# Nanobody recognition of a loop-rich site on hydroxypyruvate isomerase

This site on hydroxypyruvate isomerase posed a mixed chemical problem. Its loops presented aromatic rings, charged side chains and exposed backbone side by side, so a binder had to cover nonpolar surface without stranding polar groups away from water. The binder was a 121-residue nanobody, with both chains numbered sequentially rather than by an antibody scheme. All structures and outcomes described here were computed, not measured.

Target sequence: MVKFAANLSMMFNEVDFLDRFDAAQMAGFDGVEFLFPYEHEAVEIRAKLEAAGLTQALFNLPPGDWTKGERGLGAMPGREEEFDAAIDTALAYAEVIGNELLHVMSGIMTDGMTPEACTDTLVSNLKRAAPKAAAAGKTLIIEPINTRDIPGYFLNYQEQARTIIEAVGAENVGLQFDFYHCQIMQGDTAKTFEKHLDIIRHVQIAGVPDRHEPNIGEVNYPYLFETMDRLGYDGWVGCEYRPKAGTVEGLGWFKALTR

Starting binder: QVQLQESGGGLVQPGGSLRLSCAASGFTIGDYIMSWVRQAPGEGREWVSSIVLNLGLIYYADSVKGRFTIARDNVKNTLYLLMDSLKSDDTAVYYCARGDDYFDAVEMTYWGQGTQVTVSS

The two are predicted to dock like this:
């Protein structure tokens, strides 16, 4: 049985961030995720999770400077000291918030960067970070992301991610498999999911092409949910979409599956 | 129609405080990168602070860190800049600006008309 986590960076935006935990619980979610907690004290988030009886599935490491177009530090040559600080910050927050998973965003390739150098950088950064995360009981995940939404993003393909994960060779480094991104870049999503199931630690969903509810658009999510169950996937399924209208108004698909 | 309306400027003594507001209409502020930018007389625009979508990322220029706080209220669809420990070189017209949607590039595409902040003894 698939277990869903509401992405609070994109869902329940009708209310302020710290009020979204109660909103997710009232809508019937048992888990949440979000991109970044760093504008809030970790203990405030912990208190909201406990009051609502929610499990935090994941959040991301600090991504560099988003306002300058940066989308992660993991694969960025020359930014290793900044990456090391980012992992320490994320682990300090995760100690309090209690999530098992931390997403390392790879970053935007700029002039002078090669795929080989970025690959070596991401492997090296993950090799340093994995023992720190393991000592804290945490798993690091990387996510292939489509180039339509984030032009120039380094990590785009599941096979690319697998190569990196295998080169790192740590038990606590795995794949975040996002069906929305996979559909845009590769397609063949059920077979691709099955092929990489052994390294998948987290799944995300959204309708394609418009990134609304999973019952909107071209992807047959009822089939994919059955596939996840049949194959024994027991991790979270993150609902990372922008509601087409109100968040609760758009949850008919979820309520039909979780009654 | 996208509109941004700043308010809350005024005359204040050094060390004083002001709260700027930016009421937004025609869009939901949580869906965009929102920024404060200021322009002193005879100078170019200086970025002050940004809040990035509903992602929980906030950034400040070094010149204002520890003194200014950016915030938004998605229910009121309003962006705020809380300014403390004001200095004479904070004197400027302060603009509210909206960037592009979602995860896109961060160039500011819509601007308010500005509100004057004057810090003088």
């Amino acid at each position: 049985m698939v277990k869903f986590a509401a992405n609070l960076s994109m869902m329940f935006n009708e209310v302020d961030f710290l009020d979204r935990f109660d909103a997710a619980q009232m809508a019937g979610f048992d888990g949440v995720e979000f991109l970044f907690p760093y504008e809030h004290e970790a203990v405030e988030i912990r208190a909201k999770l406990e009051a609502a009886g929610l499990t935090q599935a994941l959040f991301n490491l600090p991504p560099g400077d988003w306002t300058k177009g940066e989308r992660g530090l993991g694969a960025m040559p020359g930014r290793e000291e900044e990456f090391d600080a980012a992992i320490d910050t994320a682990l300090a927050y995760a100690e309090v918030i209690g999530n098992e998973l931390l997403h390392v965003m790879s970053g935007i390739m700029t002039d002078g960067m090669t795929p080989e150098a970025c690959t070596d950088t991401l492997v090296s950064n993950l090799k340093r970070a994995a023992p720190k995360a393991a000592a804290a009981g945490k798993t690091l995940i990387i996510e292939p992301i489509n180039t339509r939404d984030i032009p120039g993003y380094f990590l785009n393909y599941q096979e690319q991610a697998r190569t990196i994960i295998e080169a790192v060779g740590a038990e606590n480094v795995g794949l975040q498999f996002d069906f929305y991104h996979c559909q845009i870049m590769q397609g063949d999503t059920a077979k691709t999911f099955e092929k990489h199931l052994d390294i998948i630690r987290h799944v995300q969903i959204a309708g394609v092409p418009d990134r609304h509810e999973p019952n909107i658009g071209e992807v047959n999510y009822p089939y994919l949910f059955e596939t996840m169950d049949r194959l024994g996937y027991d991790g979270w399924v993150g609902c990372e979409y922008r509601p087409k209208a109100g968040t609760v108004e758009g949850l008919g698909w979820f309520k039909a599956l979780t009654r | 129609q996208v509109q941004l309306q700043e308010s809350g400027g005024g005359l204040v003594q050094p060390g004083g405080s002001l709260r700027l507001s930016c009421a937004a209409s025609g869009f939901t502020i949580g869906d965009y990168i929102m920024s404060w930018v200021r322009q002193a007389p005879g100078e170019g625009r200086e970025w002050v602070s940004s809040i990035v979508l509903n992602l929980g990322l906030i950034y400040y220029a070094d010149s204002v860190k520890g003194r200014f706080t950016i915030a938004r209220d998605n229910v009121k669809n309003t962006l705020y800049l809380l300014m403390d420990s004001l200095k004479s070189d904070d004197t400027a017209v302060y603009y509210c600006a909206r960037g592009d949607d979602y995860f896109d590039a961060v160039e500011m595409t819509y601007w308010g008309q500005g509100t004057q902040v004057t810090v003088s003894s």

Initially, the binder's CDR2 loop lay against target Leu35, Phe36, Pro63 and Trp66, while CDR3 reached target Trp66, Thr67, Arg71 and Arg242. Each variant was made from and compared with the baseline, the best design up to that point.

## The CDR2 and CDR3 contact surfaces

The first variant combined L57Y and D104G. Binder Leu57 had rested against target Phe36, Pro63 and Trp66, and the backbone of binder Asp104 had hydrogen-bonded to target Arg71. The variant was predicted to be a weaker binder than the baseline and could not be placed reliably. Tyrosine may have crowded the leucine's niche, or glycine may have loosened CDR3.

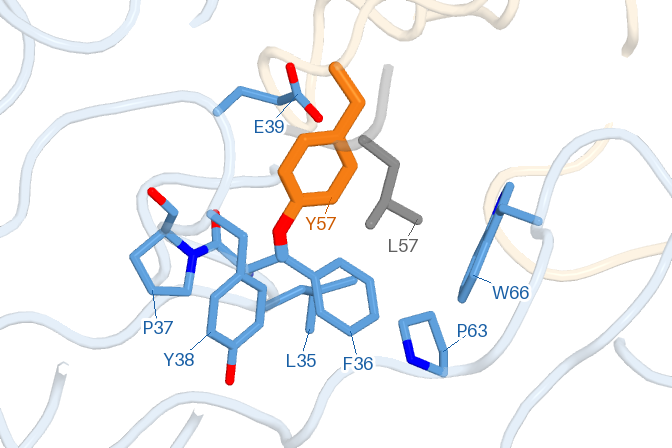
L57Y is shown with the old side chain in gray, the new one in orange and target residues, including Phe36, Pro63 and Trp66, in blue. The close-ups each come from a single predicted structure, whose polar contacts are dashed; the discussion ignores those that don't recur across predictions.

D101P replaced a CDR3 aspartate that had formed a salt bridge with target Arg242. The edit was expected to weaken binding. No dependable arrangement emerged, but proline removes the charge and restricts the backbone, and either could have been costly.

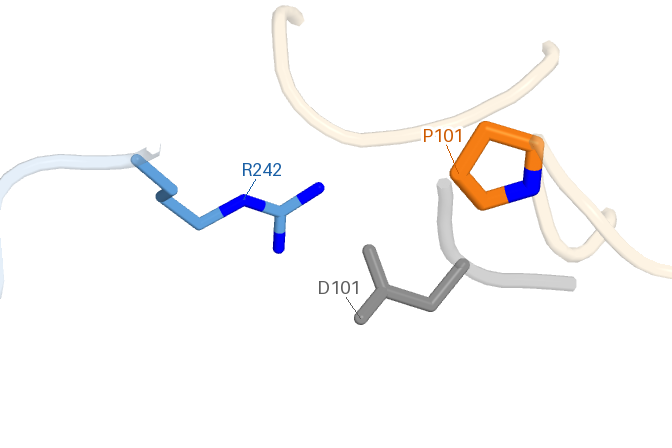
D101P is shown near target Arg242, with the variant laid onto the earlier design's pose.

S50E and L55V altered CDR2, where Ser50 had grazed target Thr67 and Leu55 had contacted target Leu35, Phe36 and Trp66. Introducing the pair decreased predicted affinity and left the binding geometry uncertain. The shorter valine may have fallen short of the aromatic rings, or glutamate may have brought an unpaired charge to the interface.

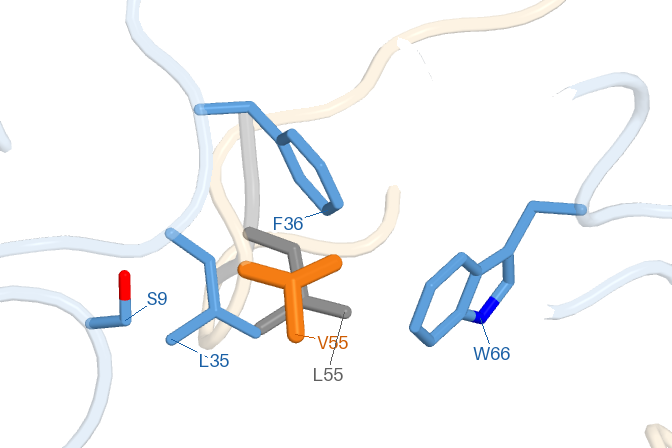
L55V is shown with target Ser9, Leu35, Phe36 and Trp66.

G99R put a long, cationic side chain on a CDR3 position that had made no consistent target contact. On this prediction, the edit would make binding stronger, and it was carried forward. Binder Arg99 hydrogen-bonded to the backbone of target Thr67. Binder Asp101 left target Arg242 for a salt bridge with target Arg71 and a hydrogen bond to target Trp66, while binder Gly56 gained a backbone hydrogen bond with target Glu39. Binder Tyr102 lost its contact with target Arg242, and binder Phe103 its backbone bond to target Arg71. The new anchor probably helped CDR3 settle against the target's Trp66 loop.

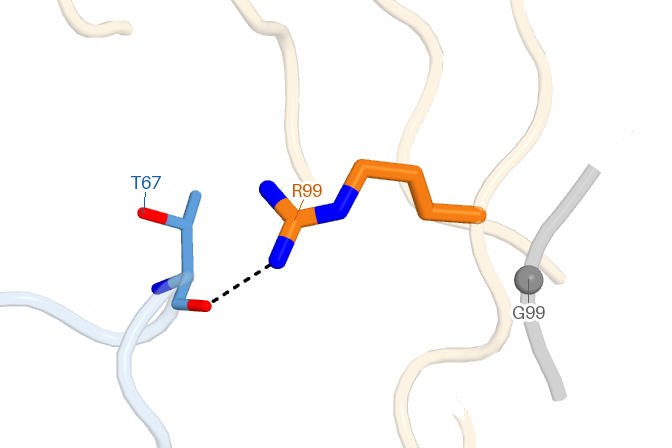
G99R is shown with target Thr67.

## Around target Phe36 and the Trp66 loop

L55T and Y59L were made on the new baseline. Binder Leu55 had lain against target Phe36 and Trp66, sharing a backbone hydrogen bond with the former. Binder Tyr59 had covered target Asp65 through Thr67 and hydrogen-bonded to the backbone of target Gly64 and Trp66. This variant was modelled as a much weaker binder, with no trustworthy placement. Leucine cannot supply tyrosine's side-chain hydrogen bonds, and threonine offers less nonpolar surface than leucine, so both edits may have contributed.

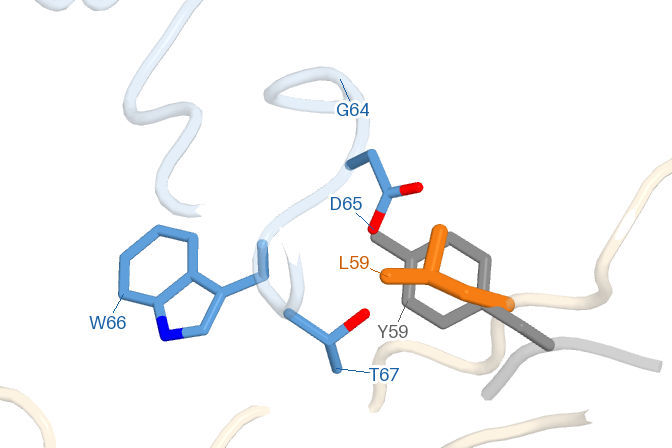
Y59L is shown with target Gly64, Asp65, Trp66 and Thr67.

D100E added a methylene group to a CDR3 residue that had no persistent contact with the target. It was expected to weaken binding greatly. Glu100 had no such contact either, so the interface did not explain the loss; an effect on loop shape was one possibility.

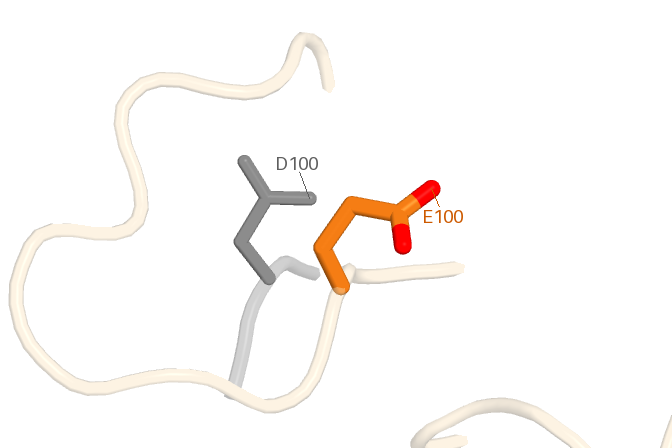
D100E is shown with no target residue close enough to draw.

N54R and G56P flanked binder Leu55. Asn54 had touched target Asn13, and Gly56 had made the backbone bond with target Glu39. Introducing both sharply decreased computed affinity, and the complex was poorly defined. Proline lacks an amide hydrogen and may have distorted the CDR2 turn, although arginine's bulk could also have interfered.

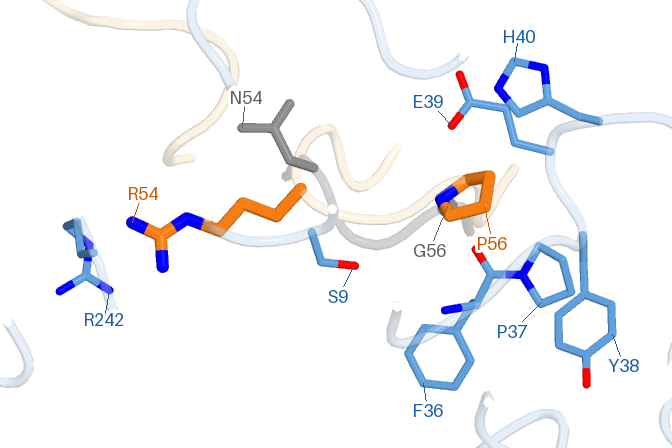
N54R and G56P are shown near target Phe36, Tyr38 and Glu39, with the variant laid onto the earlier design's pose.

R99N and D101L changed two CDR3 residues. Arg99 had bonded to the backbone of target Thr67, and Asp101 to target Trp66 and Arg71. On this prediction, the pair would make binding far weaker. New contacts could not be assigned, but leucine cannot form a salt bridge, and asparagine may have been too short to reach Thr67.

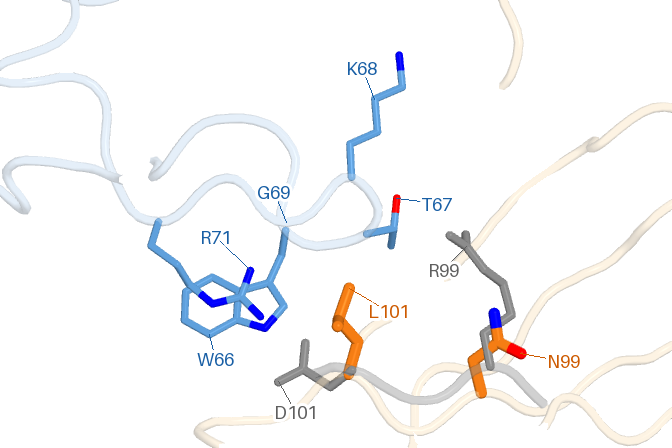
R99N and D101L are shown with target Trp66, Thr67 and Arg71.

L53Y and L55G fell in CDR2, where Leu53 had made no lasting contact and Leu55 had engaged target Phe36 and Trp66. The variant was predicted to be a far weaker binder and had no settled position. Losing the nonpolar side chain at 55 was a plausible cause, though its effect could not be separated from that of Tyr53.

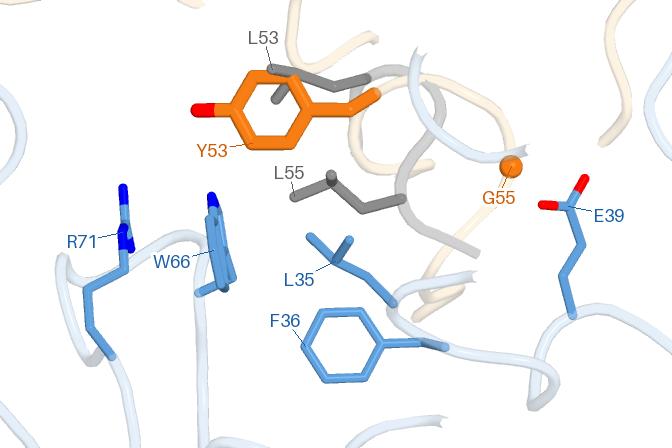
L53Y and L55G are shown near target Leu35, Phe36 and Trp66, with the variant laid onto the earlier design's pose.

N54Y and G56I again replaced the binder residues that had met target Asn13 and Glu39. They were expected to weaken binding severely, and no reliable complex was obtained. Together with the arginine and proline pair, this suggested that the turn needed a small residue at one or both positions.

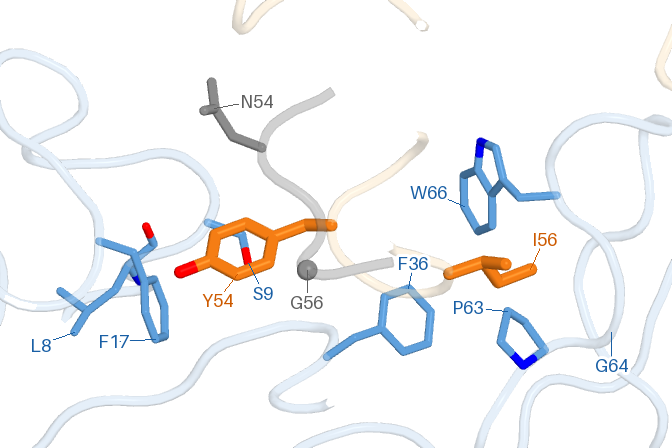
N54Y and G56I are shown near target Ser9, Phe36 and Trp66, with the variant laid onto the earlier design's pose.

## The periphery in CDR3 and CDR1

Y102G removed a CDR3 ring that had no stable target contact in this baseline. Introducing it decreased predicted affinity. Gly102 only brushed target Trp66 and Arg71, and binder Asp101 lost its hydrogen bond to Trp66, perhaps because the loop had shifted.

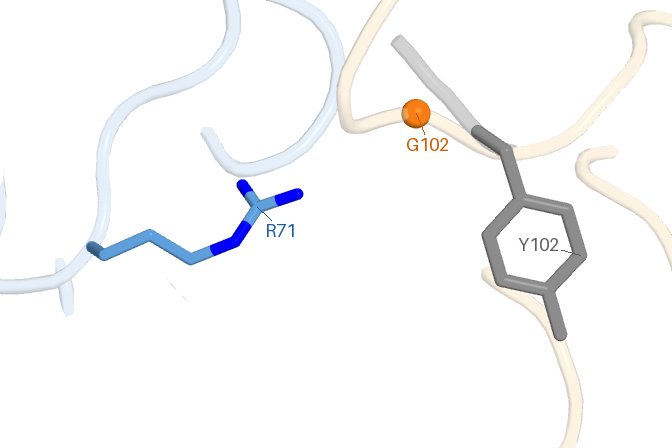
Y102G is shown near target Arg71, with the old binder laid onto the new pose.

Y102G was then paired with G30I in CDR1, where Gly30 had likewise lacked a regular target partner. On this prediction, the pair would make binding stronger, and both edits entered the baseline. Neither new residue held a target contact. Binder Asn74 gained a hydrogen bond to target Asp16, and binder Asp73 no longer sat near that like charge, while binder Leu55 and Gly56 lost their backbone bonds to the target. Because Y102G alone had been unfavorable, Ile30 appeared responsible for the gain in this background, possibly by shifting how the nanobody sat.

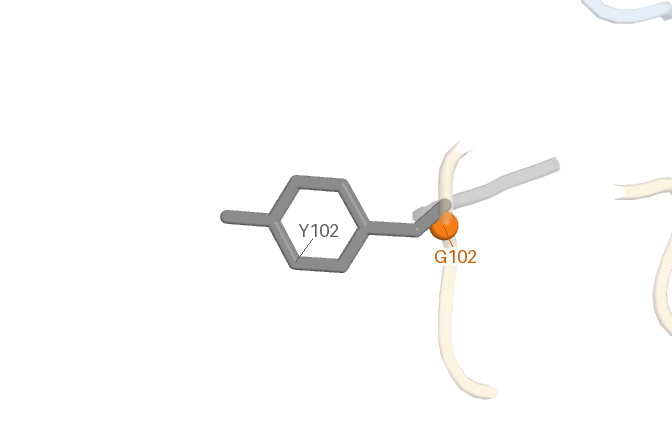
Y102G is shown with no target residue near enough to draw.

## The aromatic patch and target Thr67

S50Q and L55F enlarged two CDR2 residues. Ser50 had lightly touched target Thr67, and Leu55 had leaned on target Phe36 and Trp66. The variant was computed to be a much weaker binder than the baseline, and its placement was unresolved. Either larger side chain could have crowded the interface.

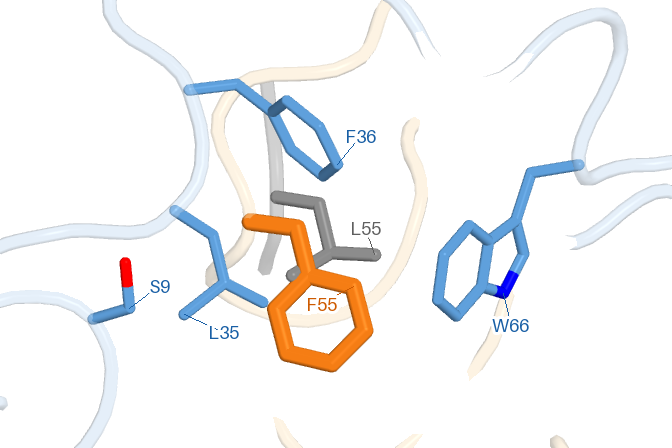
L55F, from the paired variant, is shown with target Ser9, Leu35, Phe36 and Trp66.

L55F was next made alone, replacing the same leucine against target Phe36 and Trp66. It was expected to weaken binding. Phe55 kept both contacts and added target Ser9 and Leu35, so touching more residues did not mean a better fit. Leucine's shape probably suited the patch better, and the larger loss in the preceding variant suggested a further cost from Gln50.

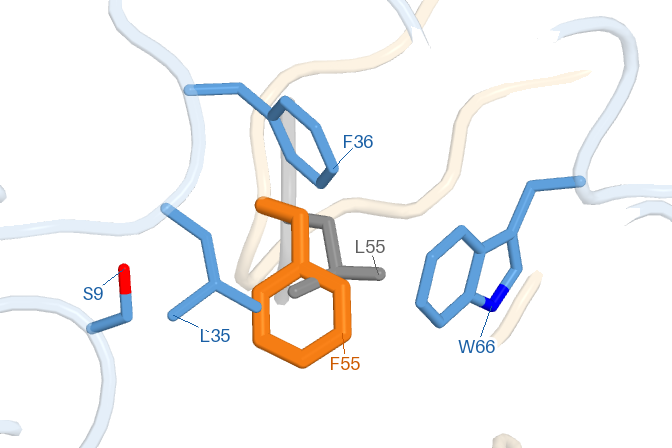
L55F alone is shown with target Ser9, Leu35, Phe36 and Trp66.

L57V and F103N changed one residue each in CDR2 and CDR3. Leu57 had contacted target Phe36, Pro63 and Trp66, and Phe103 had by then come to rest on target Ile150. Introducing the pair greatly decreased modelled affinity and gave no credible binding mode. Both edits reduced nonpolar surface, which may have accounted for the loss.

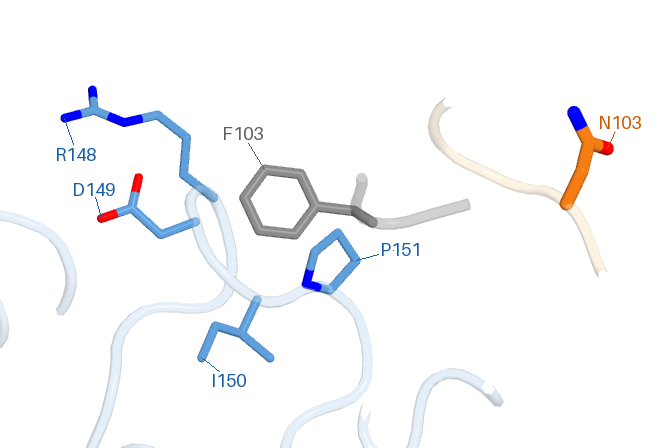
F103N is shown near target Asp149, Ile150 and Pro151, with the variant laid onto the earlier design's pose.

R99Y and F103I both lay in CDR3. Arg99 had pressed against target Thr67 and bonded to its backbone, while Phe103 had touched target Ile150. On this prediction, the edits would make binding stronger, and both were kept. Tyr99 lay against Thr67 without the hydrogen bond, and the backbone of Ile103 bonded to target Trp66. Binder Asp104 gained a salt bridge with target Arg71, and binder Tyr59 added packing against target Gly64. The pair may have seated CDR3 better on this loop, but neither edit could be credited alone.

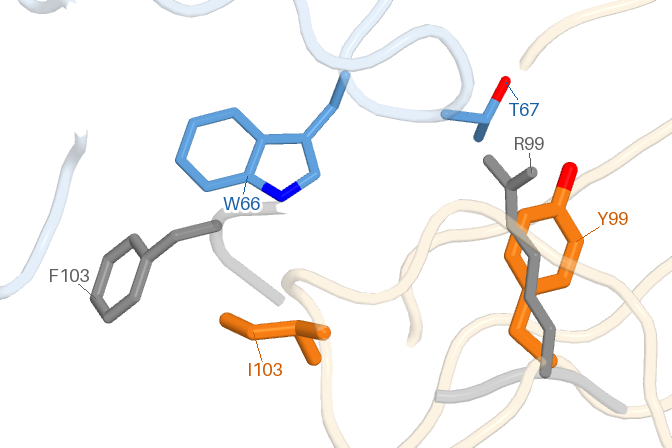
R99Y and F103I are shown near target Trp66 and Thr67, with the old binder laid onto the new pose.

## The whole interface

That last variant was the best design overall, differing from the start by G30I, G99Y, Y102G and F103I. It was predicted to bind far better than the starting nanobody, with moderate confidence in the modelled interface.

Final binder: QVQLQESGGGLVQPGGSLRLSCAASGFTIIDYIMSWVRQAPGEGREWVSSIVLNLGLIYYADSVKGRFTIARDNVKNTLYLLMDSLKSDDTAVYYCARYDDGIDAVEMTYWGQGTQVTVSS

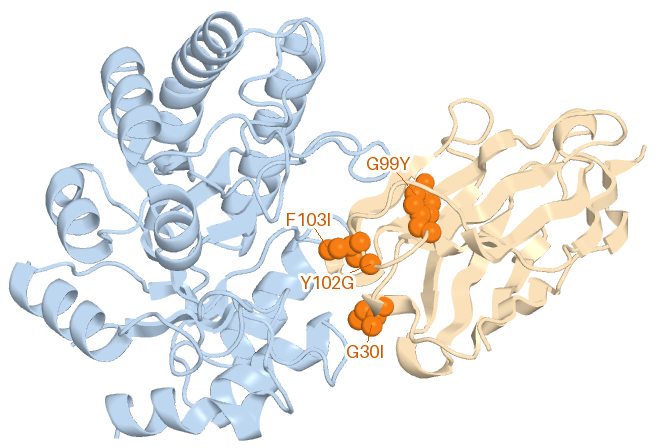
The final complex is shown with the target in pale blue, the binder in pale orange and the side chains that differ from the start as orange spheres.

The predictions favored a binder built around target Phe36, Trp66 and Thr67. In CDR2, aliphatic Val52, Leu55 and Leu57 covered the aromatic patch, and Tyr59 supplied both a ring and hydrogen bonds to the target backbone. At binder position 99, a large side chain able to reach target Thr67 was favored, first arginine and then tyrosine paired with Ile103; binder Ile33 also met that threonine. Around this core, binder Arg72, Asn74 and Asp104 provided polar partners for target Glu39, Asp16 and Arg71, respectively.

The predictions argued against phenylalanine at binder position 55, glutamate at 100, proline at 101, and glycine at 102 without Ile30. On the less direct evidence of paired edits, they also disfavored shrinking Leu55, resizing Leu57, replacing Tyr59, or enlarging Ser50, Asn54 and Gly56. Overall, they favored leaving CDR2 intact and fitting CDR3 to the target's Trp66 loop.